The target is a BAH domain-containing protein from the Asteroideae, a subfamily of flowering plants. Its site is made of loops, strands and a short helical stretch, and mixes hydrophobic patches with charged side chains.

Target sequence: MPNELHHARSIPDDVPHLVKVAKPIGDVVKISREGTHQKNHYNAFDFDGSTYELGDTVLLAPYSQGKMVKPYVAMIKDITETDNKGIVLNTQWFYRPEDATPRNGKNMEPIGARELFYSFHMDEVPAETIIHKCIVHFVSAQNHIPARKEYPGFIVRKVYDPHSKRLFKLTNNGFLHYMQQEIDLLVRKTMCSLGIIPNNKSRDDAVDQEDQSSRSRNE

The binder is a nanobody, with this starting sequence: QVQLQESGGGLVQAGGSLRLSCAVSGSISGIVIMDWYRQAPGKQRELVASLLLSGFTKYADSVKGRFTITRDNAKNTVYLQMNSLKPEDTAVYYCHALNFYDIYLGLVDQYWGQGTQVTVSS

Backbone model:
Amino acid sequence: MPNELHHARSIPDDVPHLVKVAKPIGDVVKISREGTHQKNHYNAFDFDGSTYELGDTVLLAPYSQGKMVKPYVAMIKDITETDNKGIVLNTQWFYRPEDATPRNGKNMEPIGARELFYSFHMDEVPAETIIHKCIVHFVSAQNHIPARKEYPGFIVRKVYDPHSKRLFKLTNNGFLHYMQQEIDLLVRKTMCSLGIIPNNKSRDDAVDQEDQSSRSRNE
Amino acid sequence: QVQLQESGGGLVQAGGSLRLSCAVSGSISGIVIMDWYRQAPGKQRELVASLLLSGFTKYADSVKGRFTITRDNAKNTVYLQMNSLKPEDTAVYYCHALNFYDIYLGLVDQYWGQGTQVTVSS
Repeated sequence: MPNELHHARSIPDDVPHLVKVAKPIGDVVKISREGTHQKNHYNAFDFDGSTYELGDTVLLAPYSQGKMVKPYVAMIKDITETDNKGIVLNTQWFYRPEDATPRNGKNMEPIGARELFYSFHMDEVPAETIIHKCIVHFVSAQNHIPARKEYPGFIVRKVYDPHSKRLFKLTNNGFLHYMQQEIDLLVRKTMCSLGIIPNNKSRDDAVDQEDQSSRSRNE
Repeated sequence: QVQLQESGGGLVQAGGSLRLSCAVSGSISGIVIMDWYRQAPGKQRELVASLLLSGFTKYADSVKGRFTITRDNAKNTVYLQMNSLKPEDTAVYYCHALNFYDIYLGLVDQYWGQGTQVTVSS
């Protein structure tokens, strides 16, 4: 609202909005600098009645051209606030198959309406662009796709590189080691959530074994 | 299930103002985003302004500072206040809504109004 009440009555654009604001949870866990600005990093935030954490997958308000308007899907990779100007998320994006134009797509069978492609494309968005949490299952080729009724959510079996416009399996000898380790962890988290493996000490043993096998199978 | 009806378009001189309205009816409880799009002849339909259920707003760069999207929940109406209009703003303006029918898969229905013509003369 303007400071002058008389002007507010005559201006049609003074109708107030109720705006929900993302607020960090917990202490600052890391401080970094970008130019002259200090960034505070957090592990979690509250927004619109929900708590969000690093690694959560979310639906984001789209910035579409044309008539096809669908929410974006992204994973929260970093939660920051610069100079108390609100929470900004660094997000890692998923591609819907219809939004990707892979050059090798004919060699990669689609899995239907639940499919997303993972990517290493990162972008920053205000936390307030979140519409809702969502569920994304990382299901390697060796595992069956879980039944939608018992385990709802999206299915990822492929990685899309928007620069080369190529699709890759979740195991690929061309990925940098940290990228492959991240994907392997996401697959393991899915297997745990689906009850395929336990979520305790034996997961660590299984990951070591699978890392050797999976990474050597690059065709 | 969701009906959108635009009004308020017309002819205006450059520098002038218009206020577009979009009346929303039907099964509106699942709507998470209300938008205004526009389409000039021979051009692709483009986002102008977006209003999320949380109150967050987005604007195309070409209209920032000139256009304002608002909502009146009592009237189930979304507005686009357009100030400092330019001939480049000439287009058919469409109201648009996103409604979830399967949140787990991010599946949405989208609804479009019929459009209202805005013509800005120089």

Residues are numbered sequentially along each chain, not by an antibody scheme. At the start, the binder's CDR1 loop lies against target Ala61 and Ile131, CDR2 reaches target Lys20, Tyr63 and Thr129, and CDR3 spans target Val69, His132 and Arg148. All structures and binding outcomes here come from computation, not measurement.

## Candidate 1

What happens when the binder's CDR3 takes the substitution Gly106 to Ser?

Result: The calculation strongly disfavors it. Gly106 only grazes target Leu59, Pro71, Arg96 and Phe154, and the variant cannot be placed reliably. The loop may need glycine's flexibility, or there may be no room for even a small side chain.

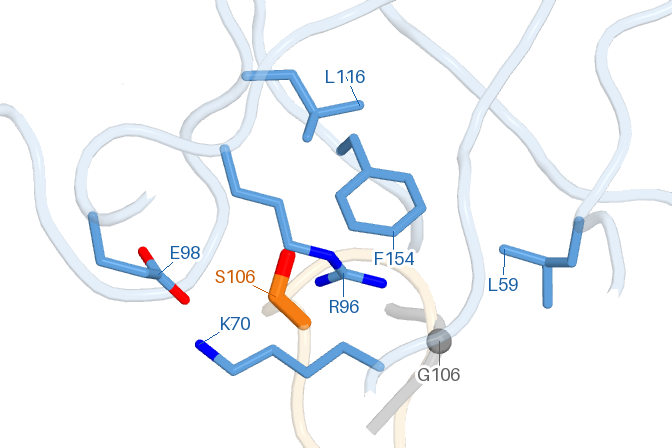
Gly106 to Ser, overlaid on the earlier pose near target Leu59, Arg96 and Phe154, with the old residue gray, the new one orange and target residues blue. Here and below, any dashes link polar atoms that lie close in one sampled model; the text follows the consensus of the predictions, so the two can differ.

## Candidate 2

How does the binder fare with Leu52 to Met and Gly55 to His in CDR2, plus Tyr104 to Leu and Gly106 to Pro in CDR3?

Result: It is predicted to bind far worse than the starting design, and no trustworthy pose emerges. Originally, Leu52 rests on target Ala61 and Thr129, Gly55 brushes target Leu18 and Val19, and Tyr104 lies against target Ile135 and Pro152. A rigid proline could distort the loop at 106, but any of the four substitutions may contribute.

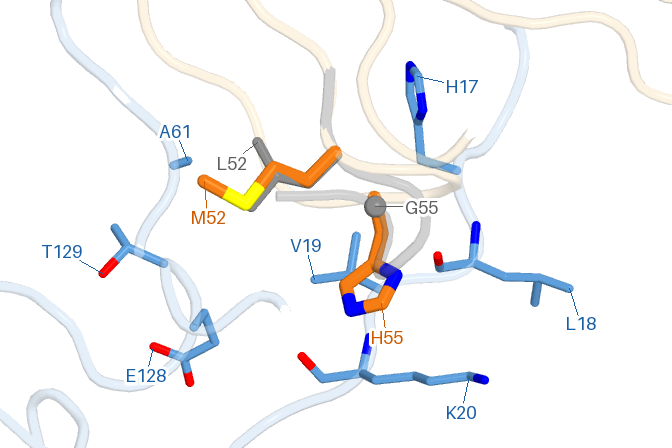
Gly55 to His and Leu52 to Met, overlaid on the earlier pose near target Leu18, Val19, Ala61 and Thr129.

## Candidate 3

What follows from Val32 to Ile, Leu52 to Lys, Phe56 to Leu and Leu98 to Gly, spread across the binder's three CDRs?

Result: The set is predicted to be very harmful, leaving the binder's placement uncertain. All four original residues make packing contacts: Val32 with target Ile131, Leu52 and Phe56 around target Thr129, and Leu98 with target Pro62 and Val69. Burying a charge at 52 and opening a cavity at 98 are plausible costs, though neither is tested alone.

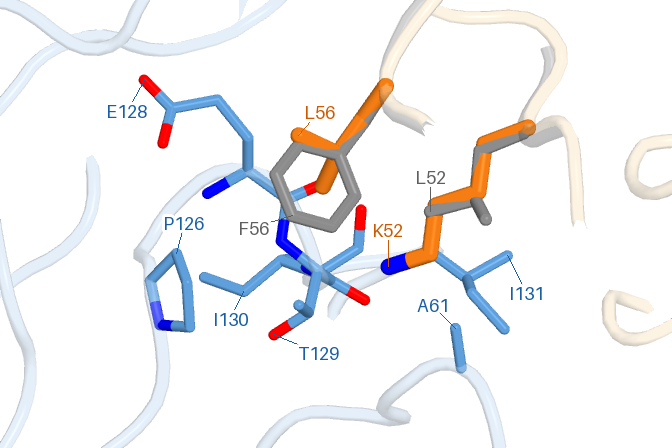
Leu52 to Lys and Phe56 to Leu, overlaid on the earlier pose near target Ala61, Pro126 and Thr129.

## Candidate 4

What is the effect of Leu98 to Pro with Ile103 to Leu, both in CDR3?

Result: Predicted binding is far worse, with no dependable model of the complex. In the starting design, Ile103 leans on target His132, and leucine is chemically similar. Proline is the likelier cause, since it shortens the side chain facing target Pro62 and Val69 and removes a backbone hydrogen-bond donor.

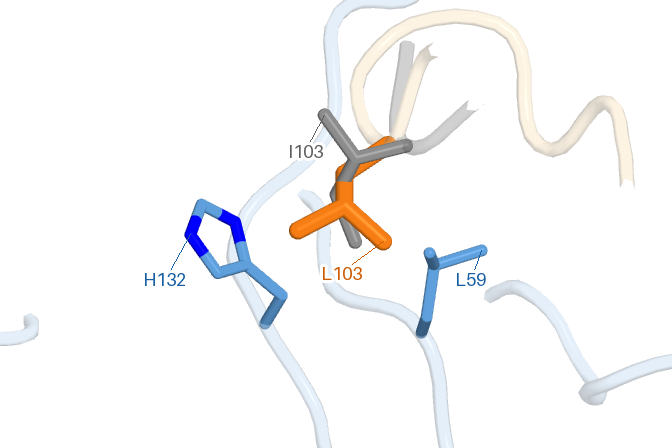
Ile103 to Leu beside target Leu59 and His132.

## Candidate 5

What if binder Ile33, Gly55, Asp102 and Gly106 all change to Arg?

Result: This candidate is heavily disfavored by the calculation, which finds no convincing pose. It gives up Ile33, which packs against target Ala61 and Ile131, and Asp102, which forms a salt bridge with target Arg148. Charge repulsion at 102 and crowding where the glycines were could both matter.

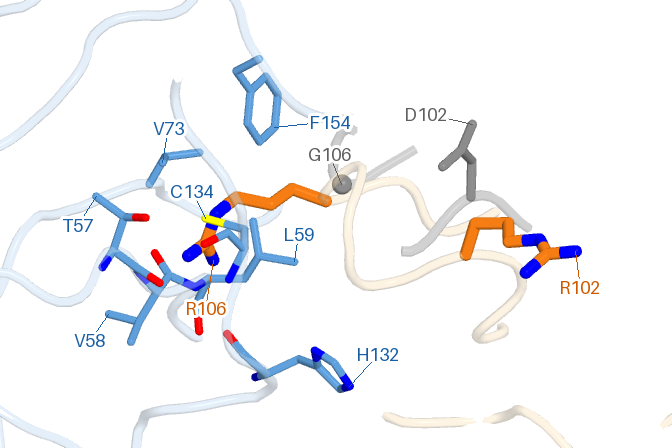
Gly106 to Arg and Asp102 to Arg, overlaid on the earlier pose near target Leu59, His132 and Phe154.

## Candidate 6

How do Lys58 to Arg in CDR2 and Ile103 to Ser in CDR3 affect the design?

Result: The pair is predicted to be helpful, and both substitutions carry forward in the current lead. Arg58 keeps lysine's hydrogen bond to the backbone of target Pro62 and its contact with Tyr63, and also reaches target Ala61. Ser103 still touches target His132, which binder Phe100 now meets too. Arginine's broad, flat tip may fit the target loop better, but the credit cannot be divided.

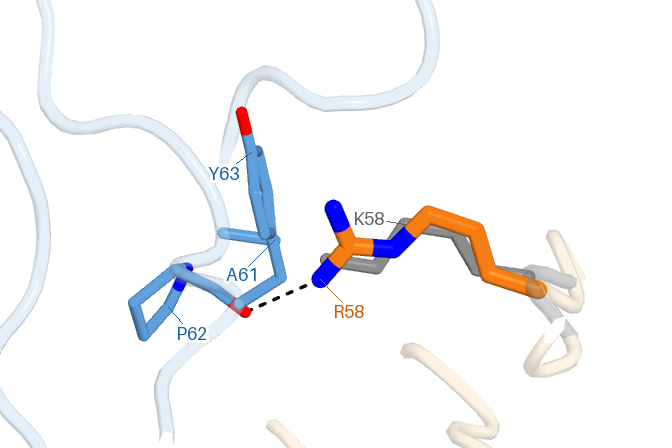
Lys58 to Arg beside target Ala61, Pro62 and Tyr63.

## Candidate 7

What happens when the same binder positions change again, Arg58 to Asn and Ser103 to Pro?

Result: The candidate is predicted to bind worse than the current lead. Asn58 loses the hydrogen bond to target Pro62 and hardly reaches Tyr63, while Pro103 stays against target His132. Elsewhere, binder Leu52 gains contact with target Ile131 as Val32 loses it. Asparagine is probably too short, although proline may also strain CDR3.

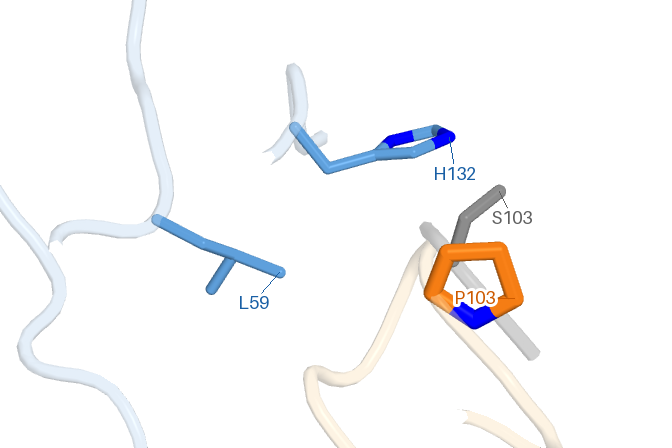
Ser103 to Pro beside target Leu59 and His132.

## Candidate 8

How does the binder respond to Ile33 to Asp, Ser54 to Leu, Tyr104 to Phe and Val108 to Ala?

Result: The calculation strongly disfavors the combination and cannot settle on a placement. In the current lead, Ser54 sits against target Lys20 and Phe47, and Val108 against target Pro71. Leucine may crowd the first spot and alanine underfill the second, while Asp33 would bring charge to a hydrophobic contact.

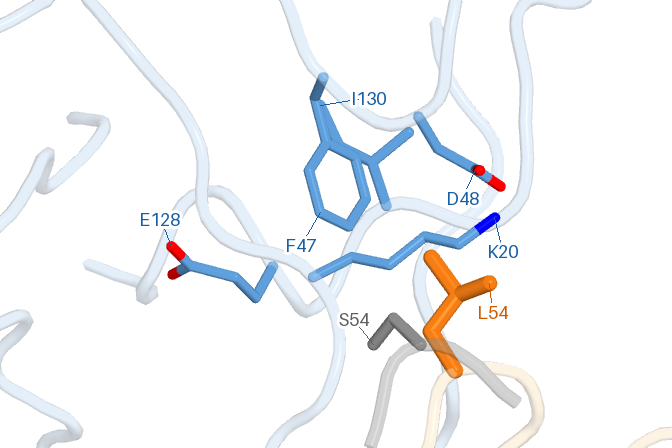
Ser54 to Leu among target Lys20, Phe47 and Glu128.

## Candidate 9

What comes of Leu98 to Ile and Asp102 to Glu in CDR3?

Result: Together they are predicted to be very harmful. Glu102 preserves the salt bridge with target Arg148, but Ile98 loses target Pro62 and only skims Val69. Binder framework residues Tyr37 and Arg45 also let go of target Val69 and Gly66, respectively. This suggests that leucine's shape matters at 98, though an effect of the longer acid is not excluded.

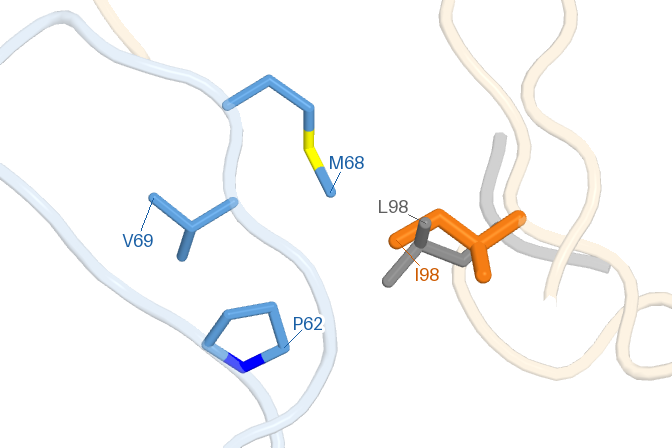
Leu98 to Ile beside target Pro62, Met68 and Val69.

## Candidate 10

What does Tyr104 to Glu do on its own in CDR3?

Result: It is favored by the calculation and joins the current lead. Tyrosine lies against target Ile135 and Pro152. Glutamate keeps the Pro152 contact, forms a salt bridge with target Arg148 and hydrogen-bonds to the backbone of target Gly153. Two binder acids now engage the same arginine, which plausibly outweighs losses elsewhere, such as binder Ile33 parting from target Ile131.

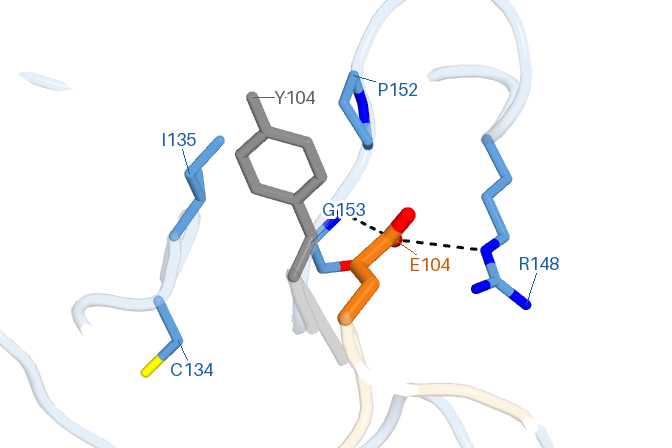
Tyr104 to Glu among target Ile135, Arg148, Pro152 and Gly153.

## Candidate 11

How does Val108 to Tyr, farther along CDR3, compare with the current lead?

Result: It is predicted to bind far worse. Valine touches target Pro71, whereas tyrosine also lies along target Val69 and Lys70 and hydrogen-bonds to the Val69 backbone. These added contacts do not explain the loss.

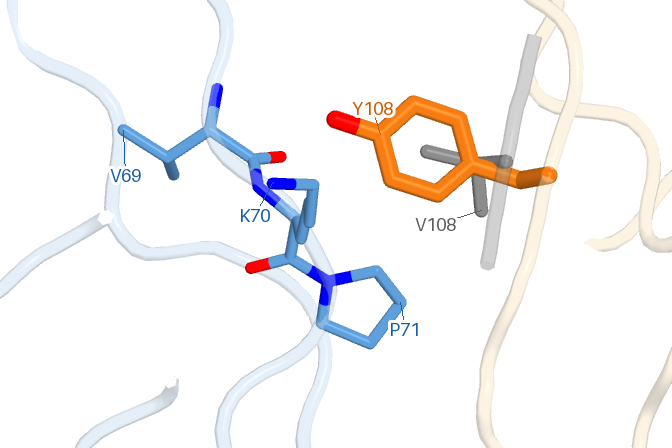
Val108 to Tyr beside target Val69, Lys70 and Pro71.

## Candidate 12

What if Ser54 to Leu in CDR2 is paired with Leu105 to Pro in CDR3?

Result: The pair is strongly disfavored by the calculation, and its pose is unresolved. In the current lead, Leu105 nestles among target Ala113, Arg114, Arg148, Gly153 and Phe154, and its backbone hydrogen-bonds to target Arg96. Proline probably cannot fill that space, and leucine may again be too bulky at 54.

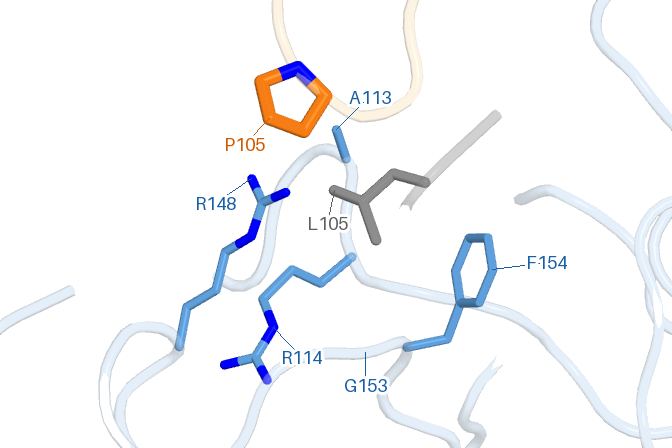
Leu105 to Pro, overlaid on the earlier pose near target Arg114, Arg148 and Phe154.

## Candidate 13

What is the combined effect of Ile28 to Thr in CDR1, Phe56 to Tyr in CDR2, and Phe100 to Leu and Gln110 to Glu in CDR3?

Result: This candidate is predicted to bind better, and all four substitutions enter the current lead. Tyr56 retains the ring's packing against target Pro126, Glu128 and Thr129, while nearby binder Ser54 gains a hydrogen bond to the Glu128 backbone. Leu100 keeps target Leu59 but gives up Pro71 and Ile131. Position 110 moves from target Met68 to Val69, and position 28 makes no lasting contact before or after. The new hydrogen bond may help, but no single substitution can be credited.

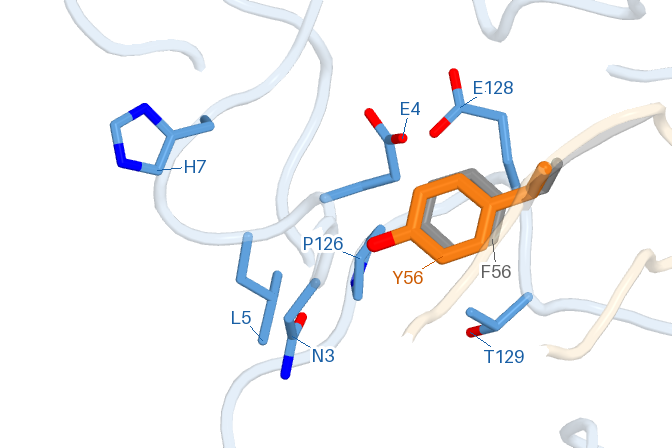
Phe56 to Tyr beside target Pro126, Glu128 and Thr129.

## Candidate 14

What happens with Ser54 to Met alone in CDR2?

Result: The substitution is predicted to be very harmful. Met54 keeps the backbone-to-backbone hydrogen bond with target Lys20 and presses against Lys20, Phe47 and Asp48, but the bond to target Glu128 disappears and the binder shifts. Along with both Leu54 candidates, this suggests that the position needs a small polar side chain.

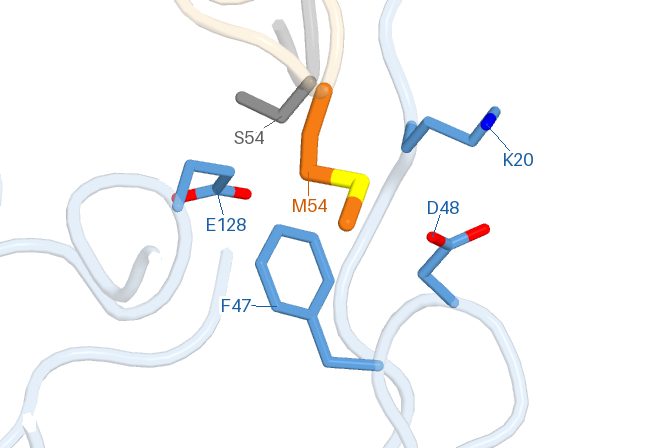
Ser54 to Met among target Lys20, Phe47, Asp48 and Glu128.

## What the predictions favor

Candidate 13 is the best design overall and is predicted to bind far better than the start. It carries Ile28 to Thr, Phe56 to Tyr, Lys58 to Arg, Phe100 to Leu, Ile103 to Ser, Tyr104 to Glu and Gln110 to Glu.

Final sequence: QVQLQESGGGLVQAGGSLRLSCAVSGSTSGIVIMDWYRQAPGKQRELVASLLLSGYTRYADSVKGRFTITRDNAKNTVYLQMNSLKPEDTAVYYCHALNLYDSELGLVDEYWGQGTQVTVSS

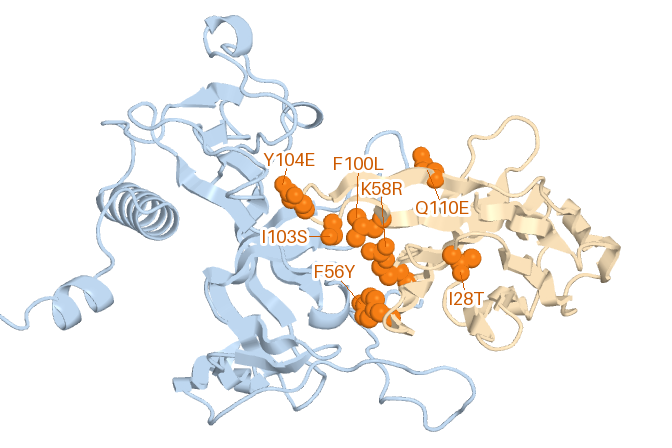
The final complex, with the target pale blue, the binder pale orange and side chains that differ from the start as orange spheres.

CDR2 and CDR3 carry most of this confidently modelled interface. The predictions favor acids at binder positions 102 and 104 facing target Arg148, with Glu104 the only gain shown in isolation. In CDR2 they favor a small serine at 54 near target Lys20 and Glu128, an aromatic ring at 56 over target Pro126 and Thr129, and a long hydrogen-bond donor at 58 reaching target Pro62. The favored designs also keep aliphatic side chains at binder positions 32, 33 and 52, with Leu98 on target Pro62, Leu105 on target Phe154 and Val108 on target Pro71.

The clearest things to avoid in the binder are replacing Gly106, whose backbone bonds to target Arg96 in the final model, and adding bulk at 54 or 108. Less directly, the combined substitutions argue against reshaping Leu98, putting proline into CDR3, adding charge at hydrophobic contacts and placing positive charge opposite target Arg148.